Sequence variants of a minibinder against an Acinetobacter CENP-V/GFA protein

The target is a CENP-V/GFA domain-containing protein from Acinetobacter. Its binding site consists mostly of strands and loops, with nonpolar patches alongside a cluster of basic side chains. All structures and binding effects described here are computed predictions, and none has been measured.

Target sequence: MYTASCLCGGIQLRIHSEIPQIFVCHCQQCQKAQGSAFVAIAPIQTKDLEIVQGQALFQEYYATENKKRTFCKRCASPLFSARLDLPDVVRLRVGIVNEPVQGKIVSHAFTNNKAAWFEILDDAPQFAQALC

Starting binder, 89 residues: GKVYYSESGKVSVEVLDNGDLVVEMPNMAMQVSPEPDKVYVYEIFFDDKHGEVDPLMKIVSKETAKEEILEIAKKYSDEAVELLKKVLQ

The two are predicted to dock like this:
């Protein structure tokens, strides 16, 4: 079990599962949303994500009709994203977890968009976007 | 890791050193991660509209994993099913 919180502490979550694998997305939207070279996410079943406090601080940004990114409206911390047609899974931003996460990075997606100033040094599979 | 390619070259299965399988297809990948008591099966979509990687996660038992992996792959690619049959047995 893990705990997670936003920067201001107003949102507090519990994660009732292991986090064995971390997925890294290098796409430009993720760079902008995170203000960083990439986002690191873990898929978490929605039933395992408990909102302990601060649900009123959730704010959503809808990138499309089918995809939302949830963040703290007070401190702007990104928390997770979800597809509306796949409500049973959220993609947790691993950086908001308070305890050391035991999982590892297992893949990199959208590496055609990777920040030129960042170097991937692990040997996890890299996906450009598609096989083109 | 060993990599198996379809005749078309558009589908591959890689066996990673840690025992994971990675199935790469034109618009998505599957990643299979066995653990001591269960198997994680991820469907990873590369959606150019949304930009973010979209892994779905399914936890399956070790006893049913082979059949469930093939059933998931069948939704997307017959070539992936054929490669996986070779790799899984």
């Amino acid at each position: 079990m893990y705990t997670a919180s936003c920067l201001c502490g107003g949102i507090q979550l519990r994660i009732h599962s292991e986090i064995p694998q971390i997925f890294v997305c290098h796409c430009q939207q993720c760079q902008k949303a995170q203000g960083s070279a990439f986002v690191a996410i873990a898929p978490i079943q929605t039933k395992d994500l408990e909102i302990v406090q601060g649900q009123a601080l959730f704010q959503e940004y809808y990138a499309t009709e089918n995809k939302k990114r949830t963040f703290c409206k007070r401190c702007a911390s990104p928390l997770f994203s979800a597809r509306l047609d796949l409500p049973d899974v959220v993609r947790l931003r691993v950086g908001i977890v308070n305890e050391p996460v035991q999982g590892k990075i297992v893949s990199h997606a959208f590496t055609n968009n990777k920040a030129a100033w960042f170097e991937i040094l692990d040997d996890a599979p890299q996906f450009a976007q598609a096989l083109c | 890791g060993k990599v198996y390619y379809s005749e078309s070259g558009k589908v591959s299965v890689e066996v990673l050193d840690n025992g994971d399988l990675v199935v790469e297809m034109p618009n998505m990948a599957m990643q299979v991660s066995p653990e001591p008591d269960k198997v994680y099966v991820y469907e990873i979509f590369f959606d150019d509209k949304h930009g973010e990687v979209d892994p779905l996660m399914k936890i399956v038992s070790k006893e049913t994993a082979k059949e469930e992996i093939l059933e998931i792959a069948k939704k997307y690619s017959d070539e992936a099913v054929e490669l996986l049959k070779k790799v899984l047995q």

In the starting complex, binder L16, V22, E24, A29 and F46 gather around the target loop bearing P125 and F127. Binder Y42 and P55 meet target F23 and P43, while binder E52 and D54 face the basic cluster of target K67, R69, R91 and R93. All mutations are in the binder, and each mutant is compared with the parent sequence, meaning the best design up to that point.

1. The mutation under evaluation is D48T, and the resulting binder is predicted to bind more loosely than the parent sequence. Binder D48 lies in a loop and only grazes target Q129, and the mutant cannot be placed reliably on the target. So marginal a contact does not explain the loss, although a β-branched threonine may suit the loop's shape less well than aspartate. D48 is retained.

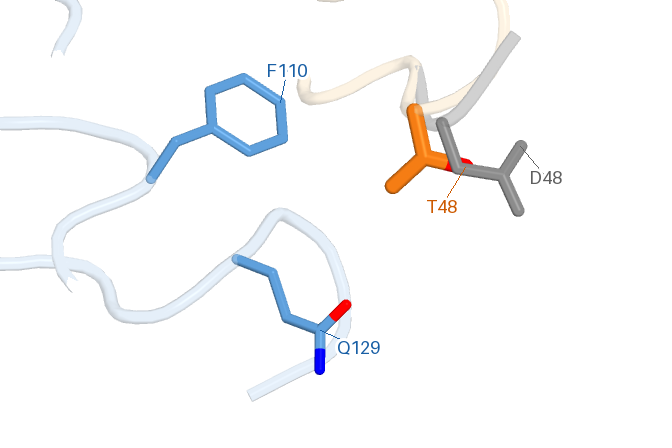
D48T near target F110 and Q129, with the old side chain in gray, the new one in orange and target residues in blue. Each close-up shows one of several predicted models, with close polar atoms joined by dashes; the discussion ignores those that don't recur across predictions.

2. If the binder takes on V22I, its predicted engagement with the target is essentially preserved. Either side chain at this strand 3 position rests against target P125 and F127, suggesting room for an extra carbon but little reward for it. New contacts elsewhere, including binder F45 with target L86, bring no net advantage, and the mutation is not kept.

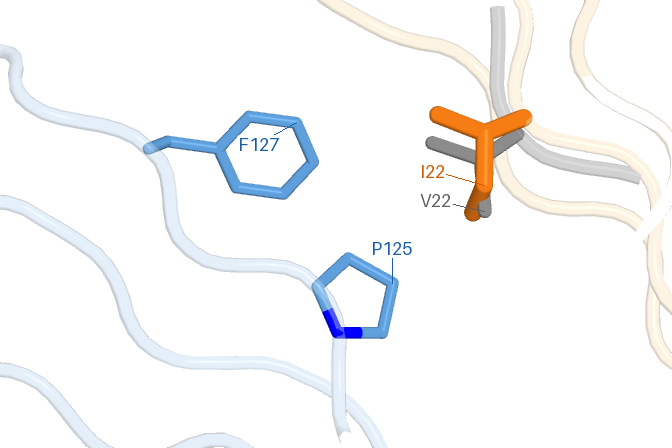
V22I beside target P125 and F127.

3. Per the model, P26M/L56F probably leaves recognition of the target intact. Binder loop residue P26 brushes target L131, whereas methionine finds no lasting partner. On strand 6, phenylalanine keeps the contact of binder L56 with target L86 and also reaches target V89 and R91. The pair brings no gain despite this wider coverage, so the parent sequence stands.

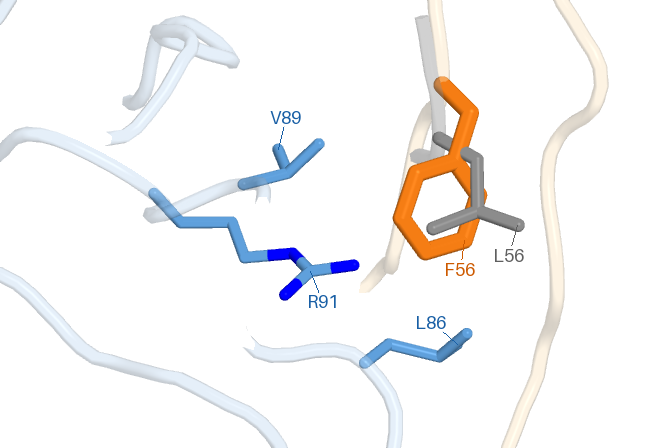
L56F with target L86, V89 and R91.

4. Judged against the parent sequence, the H50Y/G51M mutant's modelled hold on the target is looser. Binder H50 hydrogen-bonds to target T64 and leans on target K67, while its loop neighbor G51 lightly touches target C25, C27 and F110. No dependable binding mode emerges for the mutant. Tyrosine may disrupt the hydrogen bond, or methionine may crowd a place suited to glycine; neither is carried forward.

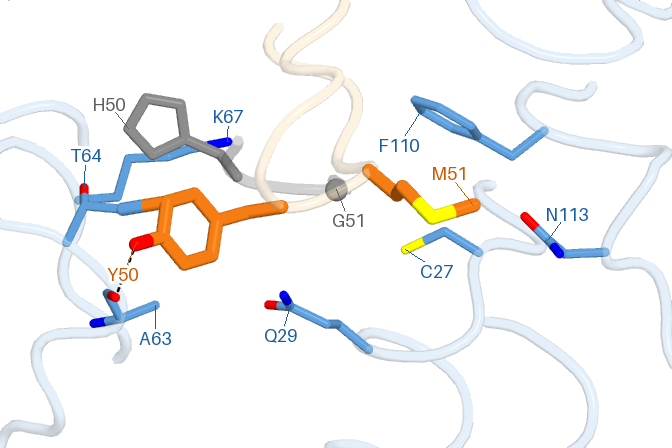
H50Y/G51M amid target residues including C27, Q29, T64, K67 and F110.

5. The binder with F46Y is expected to bind the target less avidly than the parent sequence. Binder F46 extends from a loop to lie against target A109, F127 and Q129, and with tyrosine the placement of the binder becomes uncertain. Because only a hydroxyl is added, the site may lack the room or a hydrogen-bonding partner for it. Phenylalanine stays.

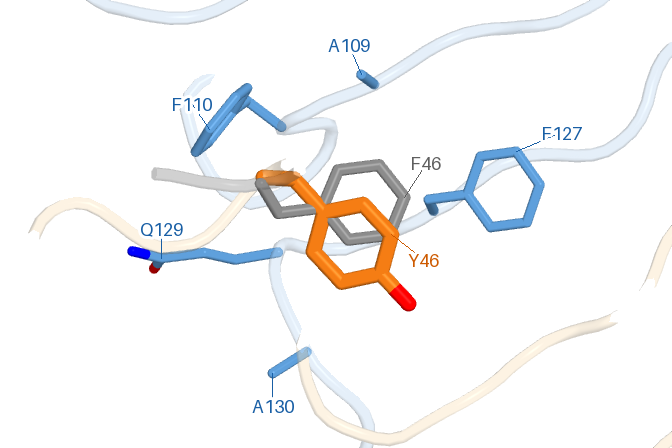
F46Y laid onto the earlier design's pose, with target A109, F110, F127, Q129 and A130.

6. The pair evaluated here is D20K/D54M, which gives a weaker predicted binder. Binder D20, on strand 3, has no persistent target contact, but D54, on strand 6, forms salt bridges with target K67 and R91. The mutant has no well-defined bound arrangement. Removing a carboxylate from the basic cluster is a plausible cause, although the charge reversal at position 20 could contribute. Both mutations are dropped.

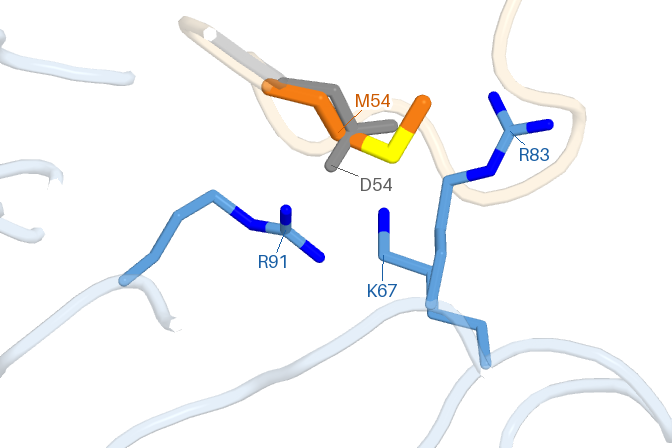
D54M facing target K67, R83 and R91.

7. If the binder acquires N27F/F46H, its engagement with the target is predicted to be impaired. Binder loop residue N27 makes no steady contact, whereas F46 sits against target A109, F127 and Q129. Histidine is smaller and more polar and may fill that space poorly, but the mutant complex is too uncertain to show this, and N27F is not tested alone. The parent sequence is unchanged.

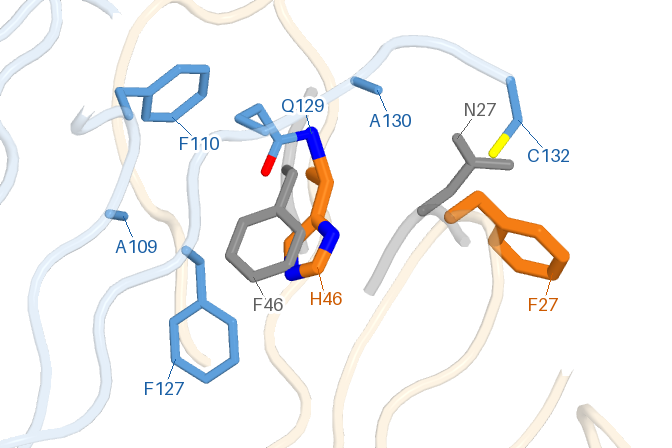
N27F/F46H with target A109, F110, F127, Q129, A130 and C132.

8. According to the model, L16Y/E52F probably leaves target recognition about the same. On strand 2, tyrosine meets target P125 as leucine does. In the loop, binder E52 forms salt bridges with target R69 and R93 and a hydrogen bond to target S81; phenylalanine gives these up, still touches target C30 and K67, and adds target R91. Binder D54 also trades its salt bridge with target K67 for one with target R83. New packing may offset the lost polar bonds, and the pair is not adopted.

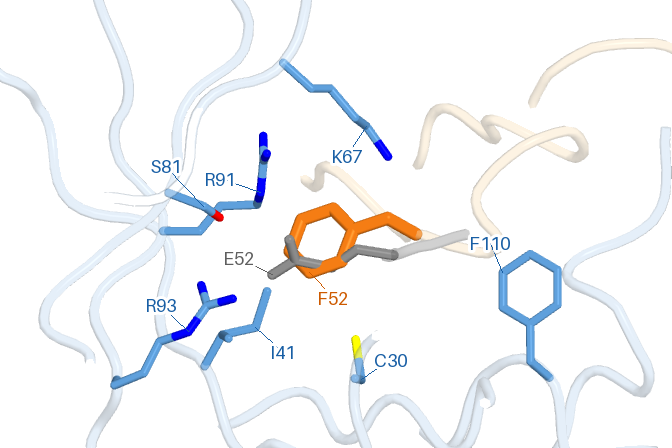
E52F among target residues including C30, K67, S81, R91 and R93.

9. Relative to the parent sequence, the F46M/E52R mutant has a looser computed grip on the target. Its bound geometry is unresolved. Methionine removes the binder ring next to target F127, and arginine puts a positive charge where glutamate pairs with target R69 and R93. Poorer packing or charge repulsion could be responsible, and neither loop mutation is kept.

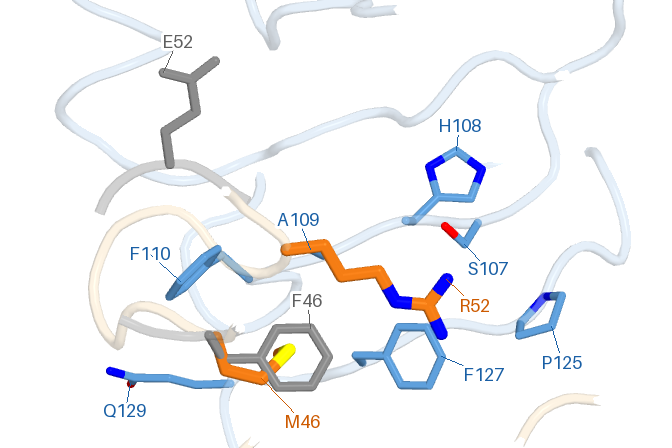
F46M/E52R laid onto the earlier design's pose, with target residues including A109, F110, F127 and Q129.

10. The binder with Y42L/F46I should, by prediction, bind less avidly than the parent sequence. Binder Y42, on strand 5, hydrogen-bonds to target Q21 and covers target F23 and P43. Leucine cannot supply that bond, and isoleucine lacks the flat ring that binder F46 presents to target F127. Either loss may matter, but the mutant yields no trustworthy complex to inspect, and it is set aside.

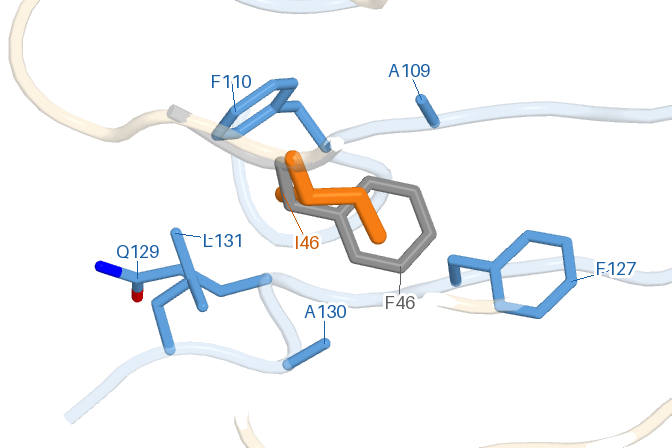
F46I near target A109, F110, F127, Q129, A130 and L131.

11. With Y42M/E52V under evaluation, the result is a looser binder in the prediction, with no settled position on the target. Methionine lacks the hydroxyl and ring that binder Y42 offers to target Q21, F23 and P43. Valine has neither the charge of binder E52 nor the broad surface of the phenylalanine in mutant 8. These possible costs cannot be separated, and the parent sequence is retained.

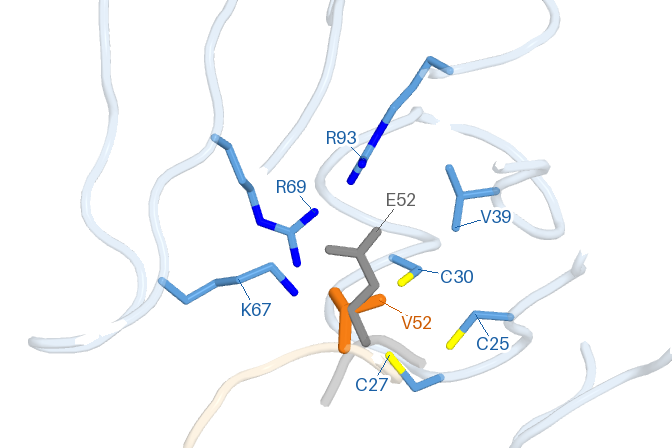
E52V with target C25, C27, C30, V39, K67, R69 and R93.

12. If the binder takes on P55I, its predicted engagement with the target is greatly enhanced. Binder P55, on strand 6, contacts target F23, I41, P43 and R91, and isoleucine keeps all but I41. Elsewhere, binder Q31 gains a hydrogen bond to target S107, while binder S33 touches target Q21 and binder E35 hydrogen-bonds to it. Isoleucine favors strand geometry and restores the backbone NH that proline lacks, so it may seat the whole sheet better while keeping this spot nonpolar. The mutant becomes the parent sequence.

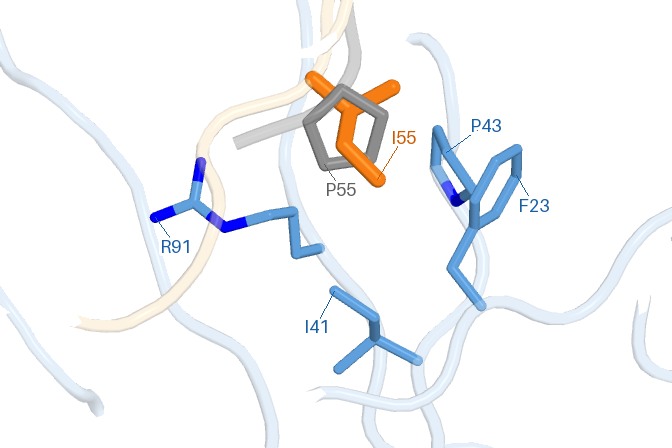
P55I against target F23, I41, P43 and R91.

13. Per the model, Y40H probably impairs recognition of the target. In the current parent sequence, binder Y40 on strand 5 hydrogen-bonds to target E18 and rests on target P20 and Q21. The shorter histidine loses the bond and only skims those residues. Binder E35 also comes close to target E18, which may add repulsion between the acids. Y40 is kept.

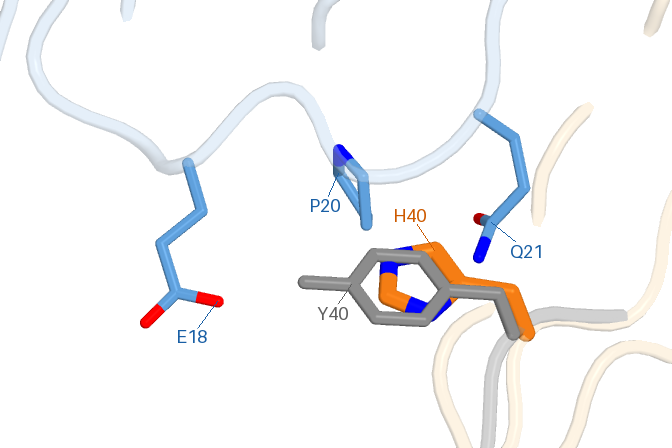
Y40H beside target E18, P20 and Q21.

14. Judged against the parent sequence, the S33I/L56N mutant's predicted hold on the target is firmer. On strand 4, isoleucine keeps serine's contact with target Q21 and extends to target V106, while asparagine on strand 6 still touches target L86. Among other shifts, binder I44 moves from target F23 to F127, binder F45 meets target L86, and binder F46 leaves target A109. Added nonpolar contact at position 33 is a reasonable explanation, but neither mutation is isolated. Both enter the parent sequence.

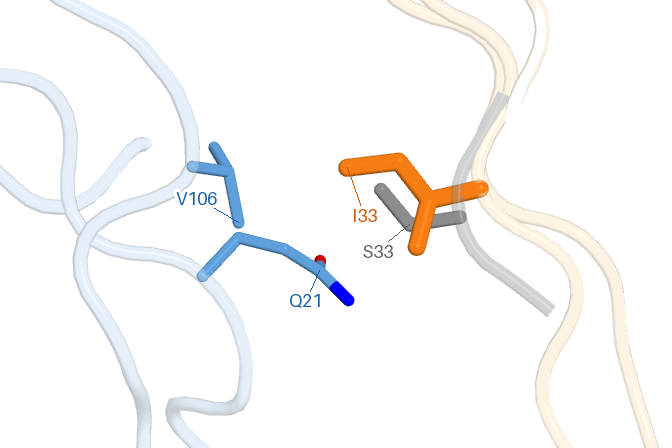
S33I with target Q21 and V106.

15. The binder with L16Q/I55E is expected to bind less avidly than the parent sequence. Glutamine on strand 2 still meets target P125. Glutamate on strand 6 keeps contact with target F23 and forms a salt bridge with target R91, but no longer covers target P43, and binder F46 loses target F110. The ion pair may not repay the cost of placing a charge on a largely nonpolar patch, though L16Q could share responsibility. Neither is retained.

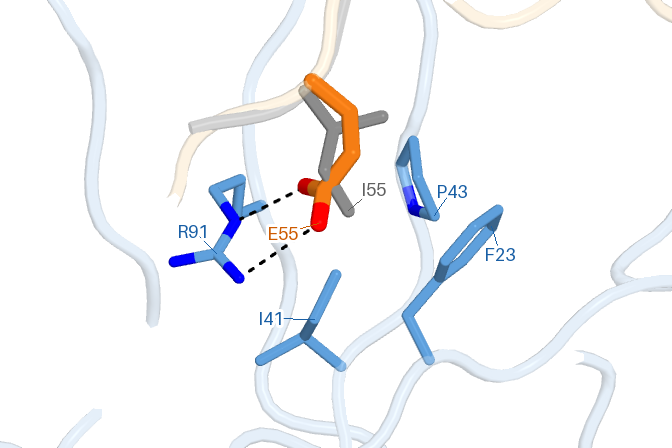
I55E near target F23, I41, P43 and R91.

16. The mutation examined is V22Y, and the resulting binder is modelled as looser than the parent sequence. Binder V22 touches both target P125 and F127, whereas tyrosine touches only F127, and binder L16 also loses target P125. Since isoleucine is tolerated here, the much larger ring probably pushes the target loop away from the sheet. Valine stays.

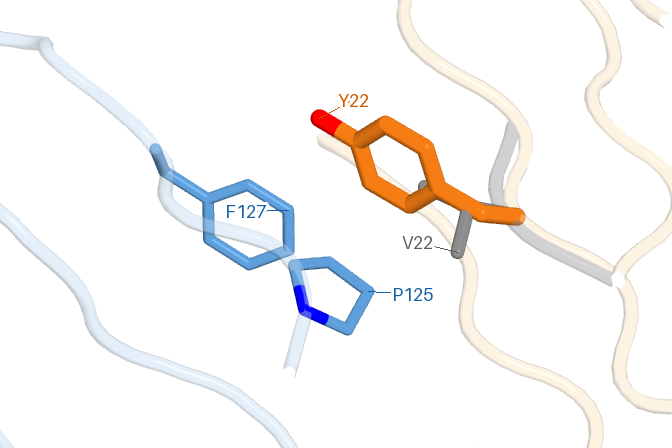
V22Y beside target P125 and F127.

The best design overall is mutant 14, which carries S33I/P55I/L56N. It has a confidently modelled interface and is predicted to bind far better than the starting binder.

Final sequence: GKVYYSESGKVSVEVLDNGDLVVEMPNMAMQVIPEPDKVYVYEIFFDDKHGEVDINMKIVSKETAKEEILEIAKKYSDEAVELLKKVLQ

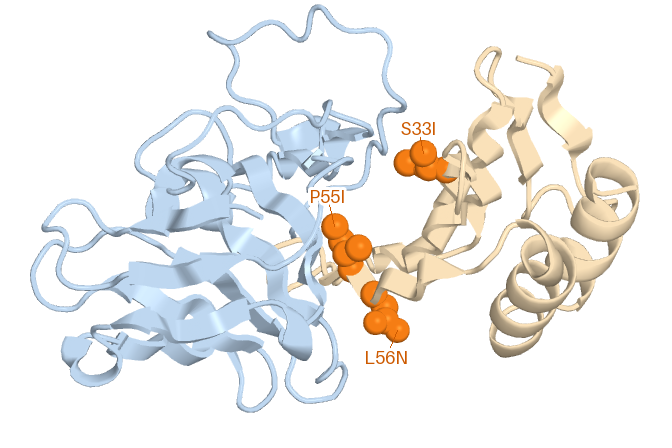
The final complex, with the target in pale blue, the binder in pale orange and the side chains that differ from the start as orange spheres.

The predictions favor a binder that combines nonpolar strand residues with acids facing the target's basic cluster. The clearest preference is for isoleucine over proline at binder position 55, against target F23 and P43. Binder I33, on target Q21 and V106, is favored jointly with binder N56. Single mutations also support phenylalanine at binder position 46 beside target F127, tyrosine at 40 over target P20 and Q21, aspartate at 48, and valine or isoleucine at 22 against target P125.

Support for keeping binder Y42, H50, G51 and D54 comes only from paired mutations. Binder E52 and D54 together form salt bridges with target K67, R69, R83, R91 and R93 in the final complex, although phenylalanine at binder position 52 is tolerated alongside L16Y. The predictions argue against tyrosine at binder positions 22 and 46, histidine at 40, threonine at 48 and, less certainly, glutamate at 55, even where it gains a salt bridge.